# Interface edits in a minibinder against a bacterial TIR domain-containing protein

The target was a bacterial TIR domain-containing protein.

Target sequence: MADYTVFVSHSSKDRWIARQVAGLIEERGAQTFLDEKDIQGGDLIPREIQQSIQGCDELLVLMSPYSVDRPWVLIEIGAAWGLDKKVVPIIDKITPDQMPDLLEHHKAIDLNDLSAYLAELESRATEAPS

Starting binder sequence: NFNKKYSKEELKRVIEEAKEELKEALKKGPKGKKEIDRILKFMARSPHRREFANAILDVLKER

Co-folded model of the target and the binder:
Amino acid sequence: MADYTVFVSHSSKDRWIARQVAGLIEERGAQTFLDEKDIQGGDLIPREIQQSIQGCDELLVLMSPYSVDRPWVLIEIGAAWGLDKKVVPIIDKITPDQMPDLLEHHKAIDLNDLSAYLAELESRATEAPS
Amino acid sequence: NFNKKYSKEELKRVIEEAKEELKEALKKGPKGKKEIDRILKFMARSPHRREFANAILDVLKER
Repeated sequence: MADYTVFVSHSSKDRWIARQVAGLIEERGAQTFLDEKDIQGGDLIPREIQQSIQGCDELLVLMSPYSVDRPWVLIEIGAAWGLDKKVVPIIDKITPDQMPDLLEHHKAIDLNDLSAYLAELESRATEAPS
Repeated sequence: NFNKKYSKEELKRVIEEAKEELKEALKKGPKGKKEIDRILKFMARSPHRREFANAILDVLKER
């Protein structure tokens, strides 16, 4: 669990939700990276995204009306998939026909079912020996 | 054809073409979404997917 890392891919317009999800993941003992490149006016230094994707164990992607049309979100998914990282779509306020072909149906978890994701994450993290 | 296996010389050319196609589609914003989806699917399902993944990471570096 301690070395298990989840990259949280999201639109900047979903930042609050992404931070809440990351907090719940961290409560379960995993680490998170948030893609906050659109942060403005803050003191935060953007993290190097390619290193974060290379170093993560899985990519959680918030698929929402704000992210589903964002090509950079697709690029992050493609990188994770090409590197054999587990990709978990969490969907919010979109329909299955809006999902990109990369993520073909039945791989997504609805945001209202986040507890199911967290239970699965905990199981994966305890079965991932260093 | 995403199942095609390329020679080393062909692979270098295909990688650079795919990177440029991704960059051009990215400039289109939401209009490039379907093109990006297809390119990424091609890359991720290729026998060379590890090499293509590195190309995708290069595109992310320029973000």

All structures and effects on binding described here were computed, and none was measured.

## Leucine 40 to phenylalanine

In the starting design, the first parent, Leu40 of helix 2 lay against target Leu74, Ile75, Gly78 and Leu102. Phenylalanine reduced predicted binding. The ring kept these neighbours, but binder Lys33 lost its polar bonds to target Val68 and Asp69, suggesting that the extra bulk shifted the helix.

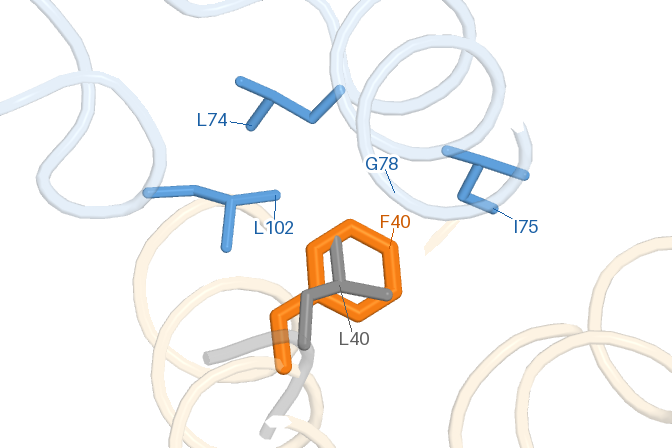
Leucine 40 (gray) to phenylalanine (orange), with target Leu74, Ile75, Gly78 and Leu102 in blue. Throughout, dashed lines are the polar contacts of just the one model drawn; the discussion ignores those that don't recur across predictions.

## Aspartate 37 to methionine

Binder Asp37, in helix 2, touched target Pro100 and the like-charged Asp101 and hydrogen-bonded to the backbone of Asp101 and Leu102. The methionine variant ranked far worse. It could not be placed reliably, probably because methionine cannot reproduce those bonds.

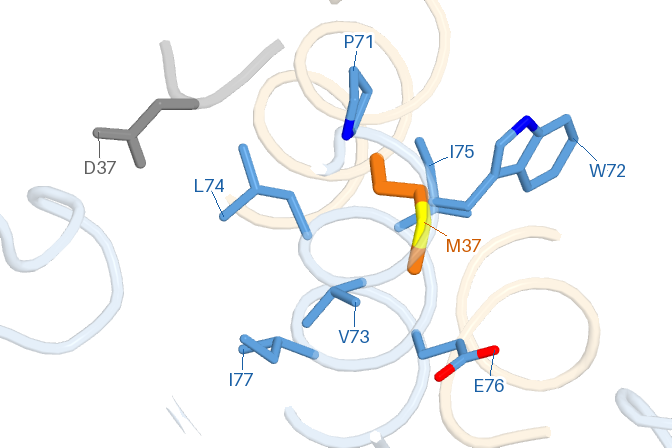
Aspartate 37 to methionine, overlaid on the parent's pose, with target Pro71 through Ile77.

## Aspartate 37 to threonine

Threonine replaced the same backbone-binding aspartate with a neutral, polar side chain. Predicted affinity decreased sharply. No dependable pose emerged; a short hydroxyl side chain may not reach the backbone groups that the carboxylate bridged.

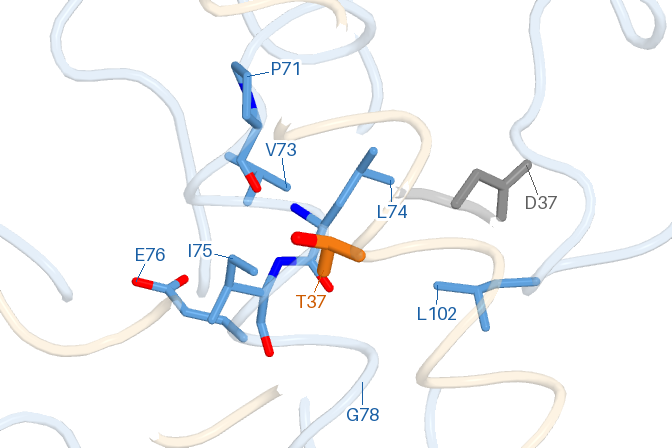
Aspartate 37 to threonine, overlaid on the parent's pose, near target Pro71, Leu74, Ile75 and Leu102.

## Lysine 61 to glutamine

Binder Lys61, in helix 3, rested against target Gln50. With glutamine, the modelled interaction became weaker. The pose was uncertain, so the contacts offered no explanation.

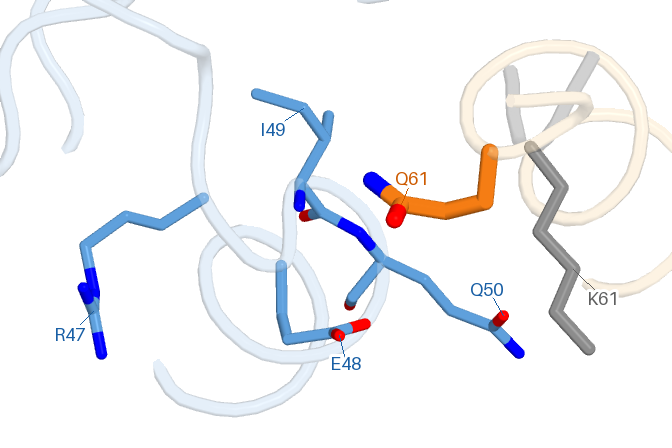
Lysine 61 to glutamine, with target Arg47 through Gln50.

## Glycine 29 to leucine and isoleucine 56 to valine

Gly29, in a binder loop, grazed target Pro71, while Ile56 of helix 3 covered target Ile75, Gly78 and Ala79. Together, the edits greatly reduced predicted binding and left the pose unresolved. A strained loop or poorer hydrophobic filling could have been responsible, but neither edit was tested alone.

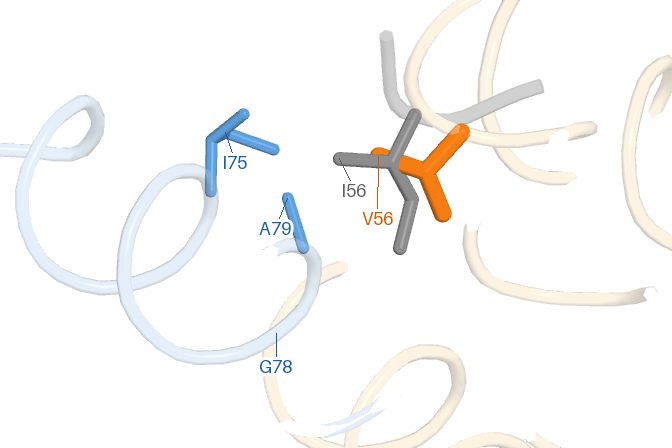
Isoleucine 56 to valine, with target Ile75, Gly78 and Ala79.

## Isoleucine 36 to alanine

Binder Ile36, in helix 2, contacted target Pro71 and Leu74. By the model, the alanine variant was far less likely to bind. Its placement was unreliable, and a methyl group was probably too small to cover this nonpolar patch.

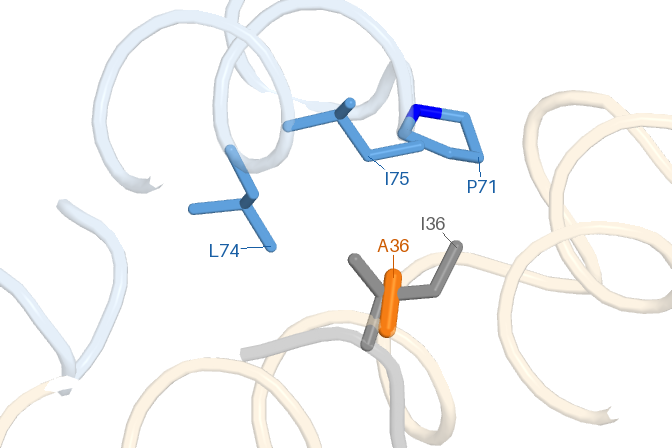
Isoleucine 36 to alanine, with target Pro71, Leu74 and Ile75.

## Arginine 63 to lysine

The binder's terminal Arg63 formed salt bridges with target Asp35 and Glu76 and leaned on Ile49 and Trp72. Lysine ranked far worse. No trustworthy pose was obtained, hinting that arginine's broad, flat guanidinium group mattered beyond its charge.

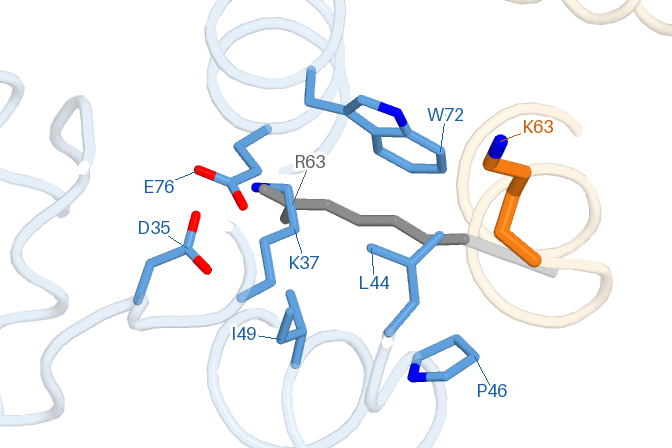
Arginine 63 to lysine, with target Asp35, Ile49, Trp72 and Glu76.

## Arginine 45 to tyrosine

Binder Arg45, in helix 2, only brushed target Trp81 and Glu104. Tyrosine greatly improved predicted binding, and this variant became the parent. Tyr45 lay against Trp81 and hydrogen-bonded to the backbone of target Leu102, which likely anchored a previously loose position. The gain came although binder Arg63 lost its salt bridge to target Asp35.

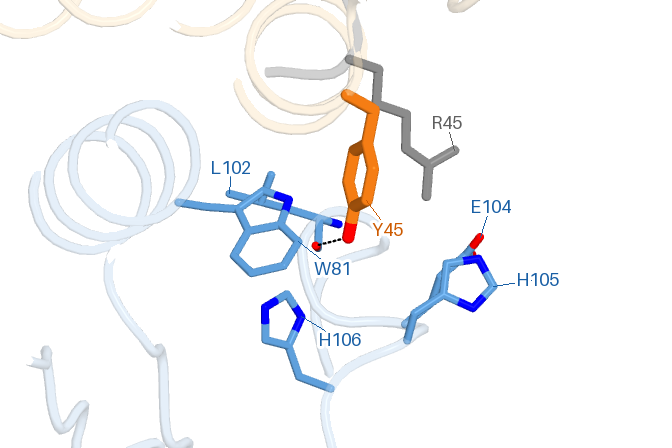
Arginine 45 to tyrosine, with target Trp81, Leu102, Glu104 and His105.

## Lysine 41 to asparagine and lysine 61 to arginine

Binder Lys41, in helix 2, touched target Asp101 and formed a salt bridge with Glu104; binder Lys61 met target Gln50. The modelled interaction became much weaker. Both new side chains made only marginal contact, and the salt bridge and binder Tyr45's hydrogen bond disappeared. These losses plausibly contributed, though the edits' shares could not be separated.

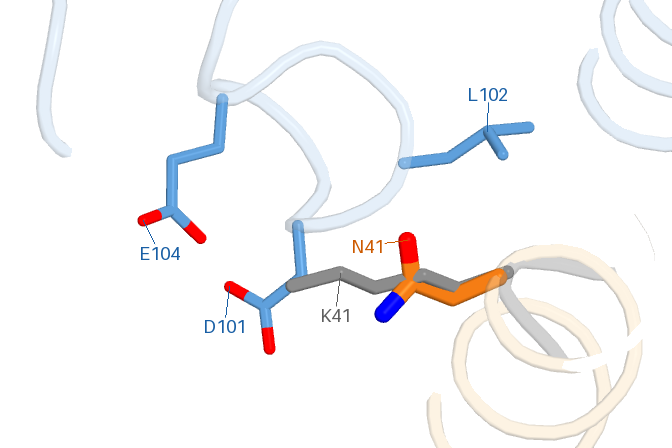
Lysine 41 to asparagine, with target Asp101, Leu102 and Glu104.

## Leucine 60 to methionine

Binder Leu60, in helix 3, sat against target Trp72 and Ile75. Predicted affinity decreased with methionine. It additionally reached target Ile45, Gln50 and Ile53, but binder Val59 lost contact with Trp72. Leucine's shape may have mattered more than wider reach.

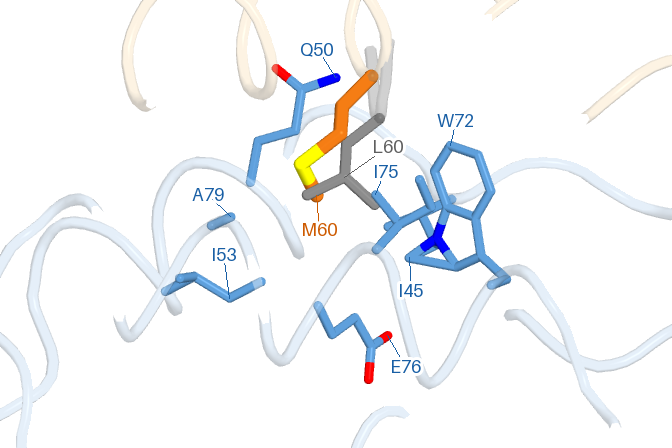
Leucine 60 to methionine, with target Ile45, Gln50, Ile53, Trp72 and Ile75.

## Lysine 41 to tyrosine and arginine 49 to tyrosine

Binder Lys41 and Arg49, the latter in helix 3, formed salt bridges with target Glu104 and Asp84, respectively. The double variant ranked far worse. Tyr41 hydrogen-bonded to Glu104, whereas Tyr49 scarcely reached target Trp81, and binder Leu26 withdrew from target Pro71 and Trp72. Losing both charge pairs was a likely cause.

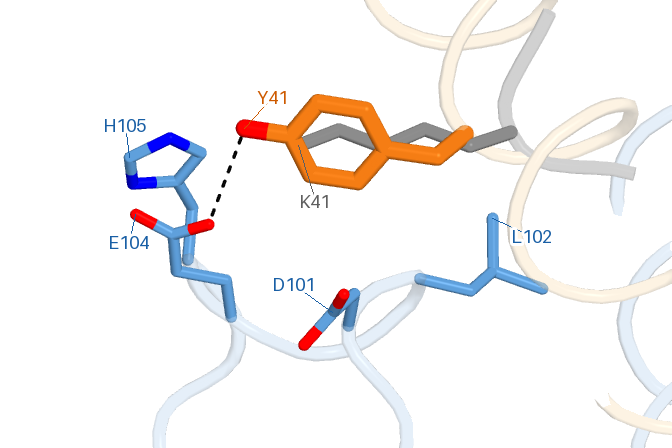
Lysine 41 to tyrosine, with target Asp101, Leu102, Glu104 and His105.

## Tyrosine 45 to phenylalanine

Binder Tyr45 contacted target Trp81 and bonded to the Leu102 backbone. Removing its hydroxyl strongly reduced predicted binding. The complex could not be modelled with confidence, suggesting that an aromatic ring alone was insufficient.

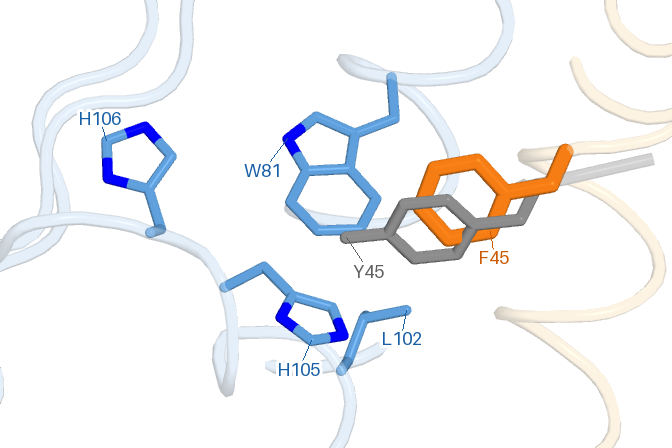
Tyrosine 45 to phenylalanine, with target Trp81, Leu102, His105 and His106.

## Tyrosine 45 to histidine

Histidine put a smaller polar ring where binder Tyr45 had linked target Trp81 and Leu102. This variant ranked far below the parent. His45 only skimmed Trp81 and made no backbone hydrogen bond, probably because it lacked tyrosine's reach.

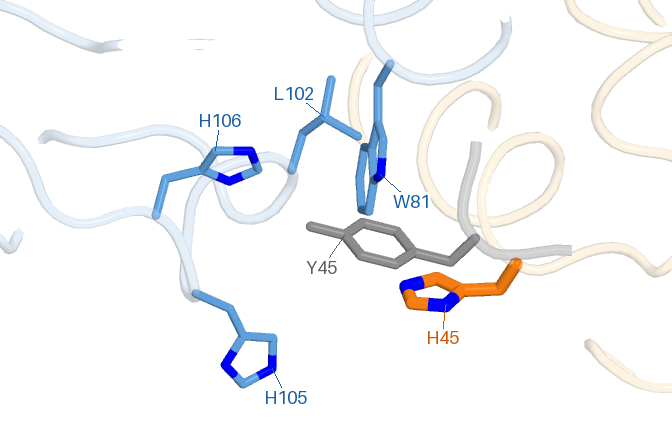
Tyrosine 45 to histidine, with target Trp81, Leu102, His105 and His106.

## Leucine 57 to histidine

Binder Leu57, in helix 3, nestled among target Gln50, Gln54 and Leu83. Histidine made binding far less likely, by the model. The pose was indeterminate; a rigid, polar ring may have fitted poorly beside Leu83.

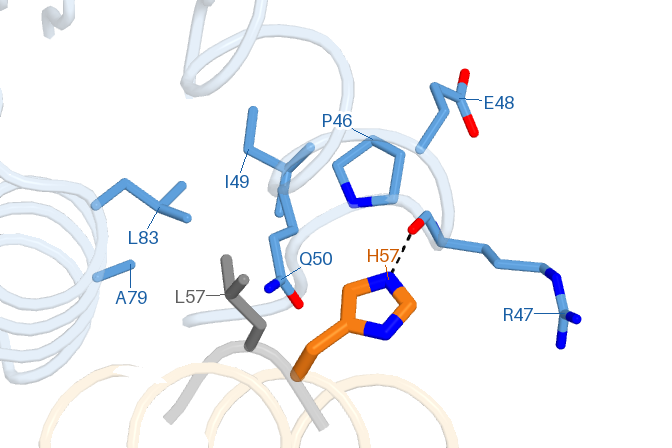
Leucine 57 to histidine, with target Ile49, Gln50, Ala79 and Leu83.

## Aspartate 37 to threonine, with Tyr45

Binder Asp37, which bonded to the backbone of target Asp101 and Leu102, was again changed to threonine, now in the Tyr45 parent. Predicted affinity fell steeply. Once more there was no reliable pose, so Tyr45 apparently could not compensate for the aspartate.

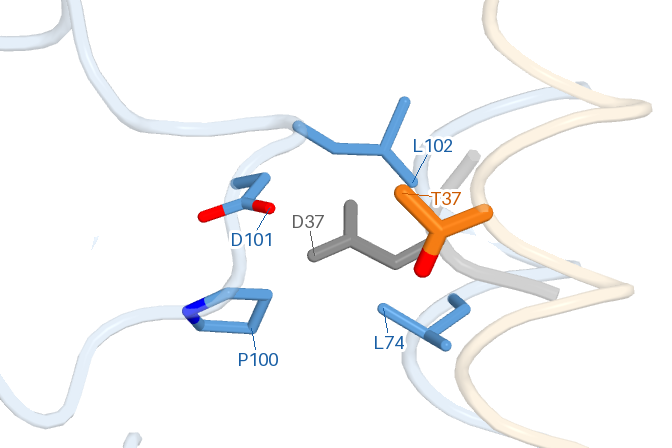
Aspartate 37 to threonine, with target Leu74, Pro100, Asp101 and Leu102.

## Leucine 60 to valine

Valine shortened the binder side chain that rested on target Trp72 and Ile75. The modelled interaction weakened greatly. Val60 kept both neighbours and added target Ile45, but binder Leu26 lost target Pro71 and Trp72, and binder Leu57 lost target Leu83. As with methionine, a different shape seemed to disturb packing elsewhere.

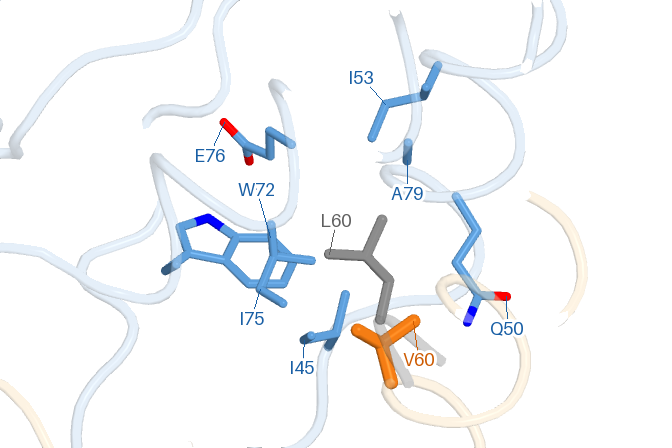
Leucine 60 to valine, with target Ile45, Trp72 and Ile75.

## Alanine 44 to valine

Binder Ala44, in helix 2, touched target Trp81. Valine increased predicted affinity and was carried forward alongside Tyr45. It retained Trp81 and reached target Gly78, while binder Arg49 also gained contact with Trp81. The added methyl groups probably filled space over the glycine.

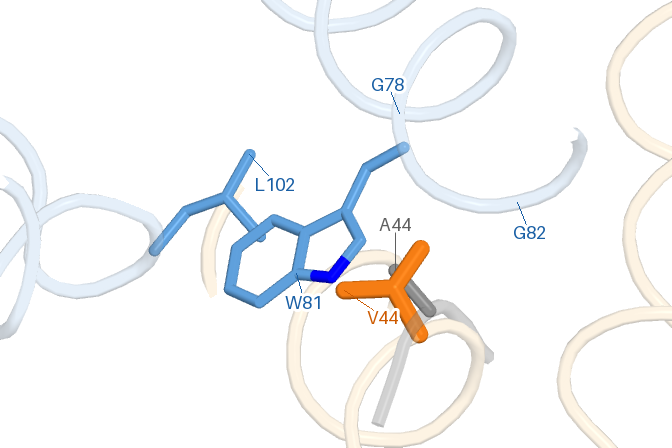
Alanine 44 to valine, with target Gly78, Trp81, Gly82 and Leu102.

## Lysine 33 to alanine and valine 59 to isoleucine

Binder Lys33, in helix 2, hydrogen-bonded to the backbone of target Val68 and formed a salt bridge with Asp69; binder Val59, in helix 3, touched target Trp72. The pair improved predicted binding, giving a new parent. Ala33 still touched Asp69 without the polar bonds, Ile59 stayed on Trp72, and binder Lys41 gained contact with target Leu102. Fuller coverage of Trp72 or an easier seating of helix 2 may have helped, but neither edit was isolated.

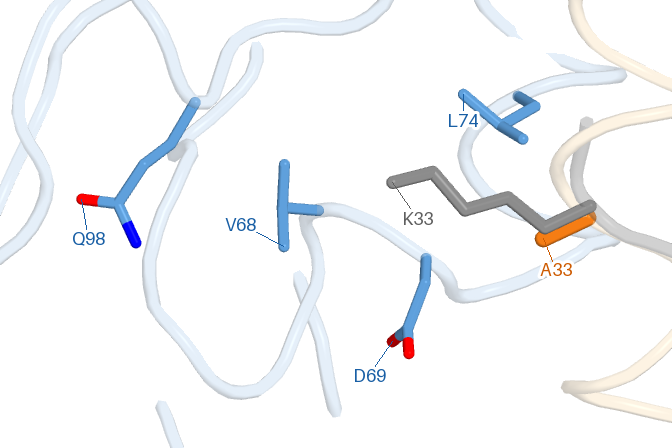
Lysine 33 to alanine, with target Val68, Asp69, Leu74 and Gln98.

## Isoleucine 56 to leucine

In this parent, Ile56 lay over target Gly78 and Ala79. Predicted binding was essentially unchanged with leucine, and the parent was retained. Leu56 covered the same residues, suggesting that either isomer fitted. Some contacts elsewhere were lost, including binder Tyr45's hydrogen bond, so that bond may not fully explain the preference for tyrosine.

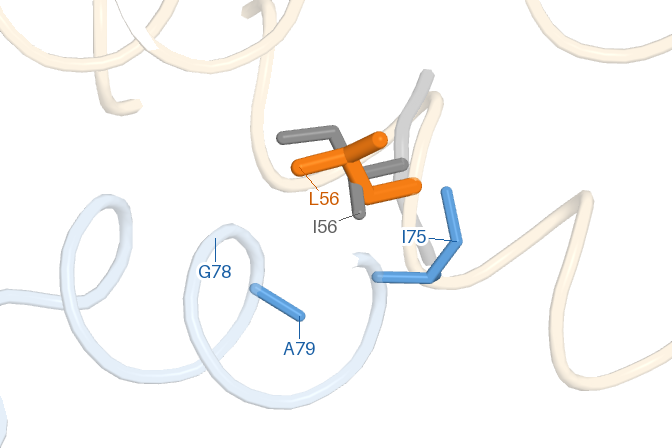
Isoleucine 56 to leucine, with target Ile75, Gly78 and Ala79.

## Final design and target preferences

The best design combined arginine 45 to tyrosine, alanine 44 to valine, lysine 33 to alanine and valine 59 to isoleucine. It ranked far better than the start, and its interface was predicted with confidence.

Final binder sequence: NFNKKYSKEELKRVIEEAKEELKEALKKGPKGAKEIDRILKFMVYSPHRREFANAILDILKER

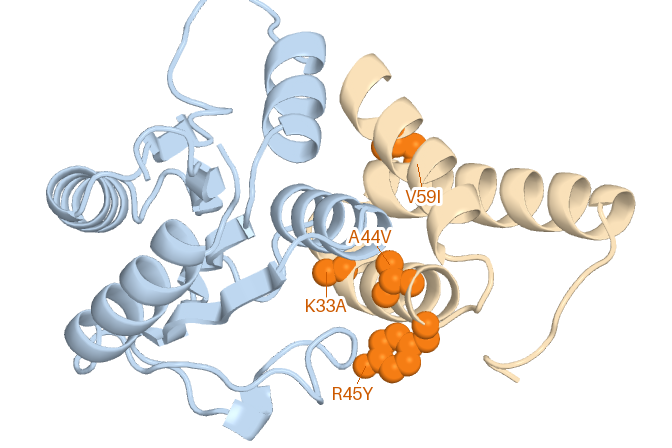
The final complex, with the target pale blue, the binder pale orange and side chains that differ from the start as orange spheres.

The predictions favored closely fitted aliphatic side chains along the target helix spanning Pro71 to Leu83. On the binder, these were Ile36, Leu40, Val44, Leu57, Leu60 and either isoleucine or leucine at position 56, supported by the unedited Leu22 and Leu26. Beside target Trp81, tyrosine at binder position 45 outranked arginine, phenylalanine and histidine. Binder Ala33 and Ile59 were favored as a pair.

Around this core, the model preferred binder Asp37 against the backbone of target Asp101 and Leu102, and binder Arg63 beside target Trp72. Paired edits also pointed to keeping binder Lys41 and Arg49 opposite target Glu104 and Asp84. The predictions disfavored replacing these charged residues, putting glutamine at binder position 61, shrinking position 36, introducing rings at 40 or 57, and reshaping Leu60, even when the replacement touched more of the target.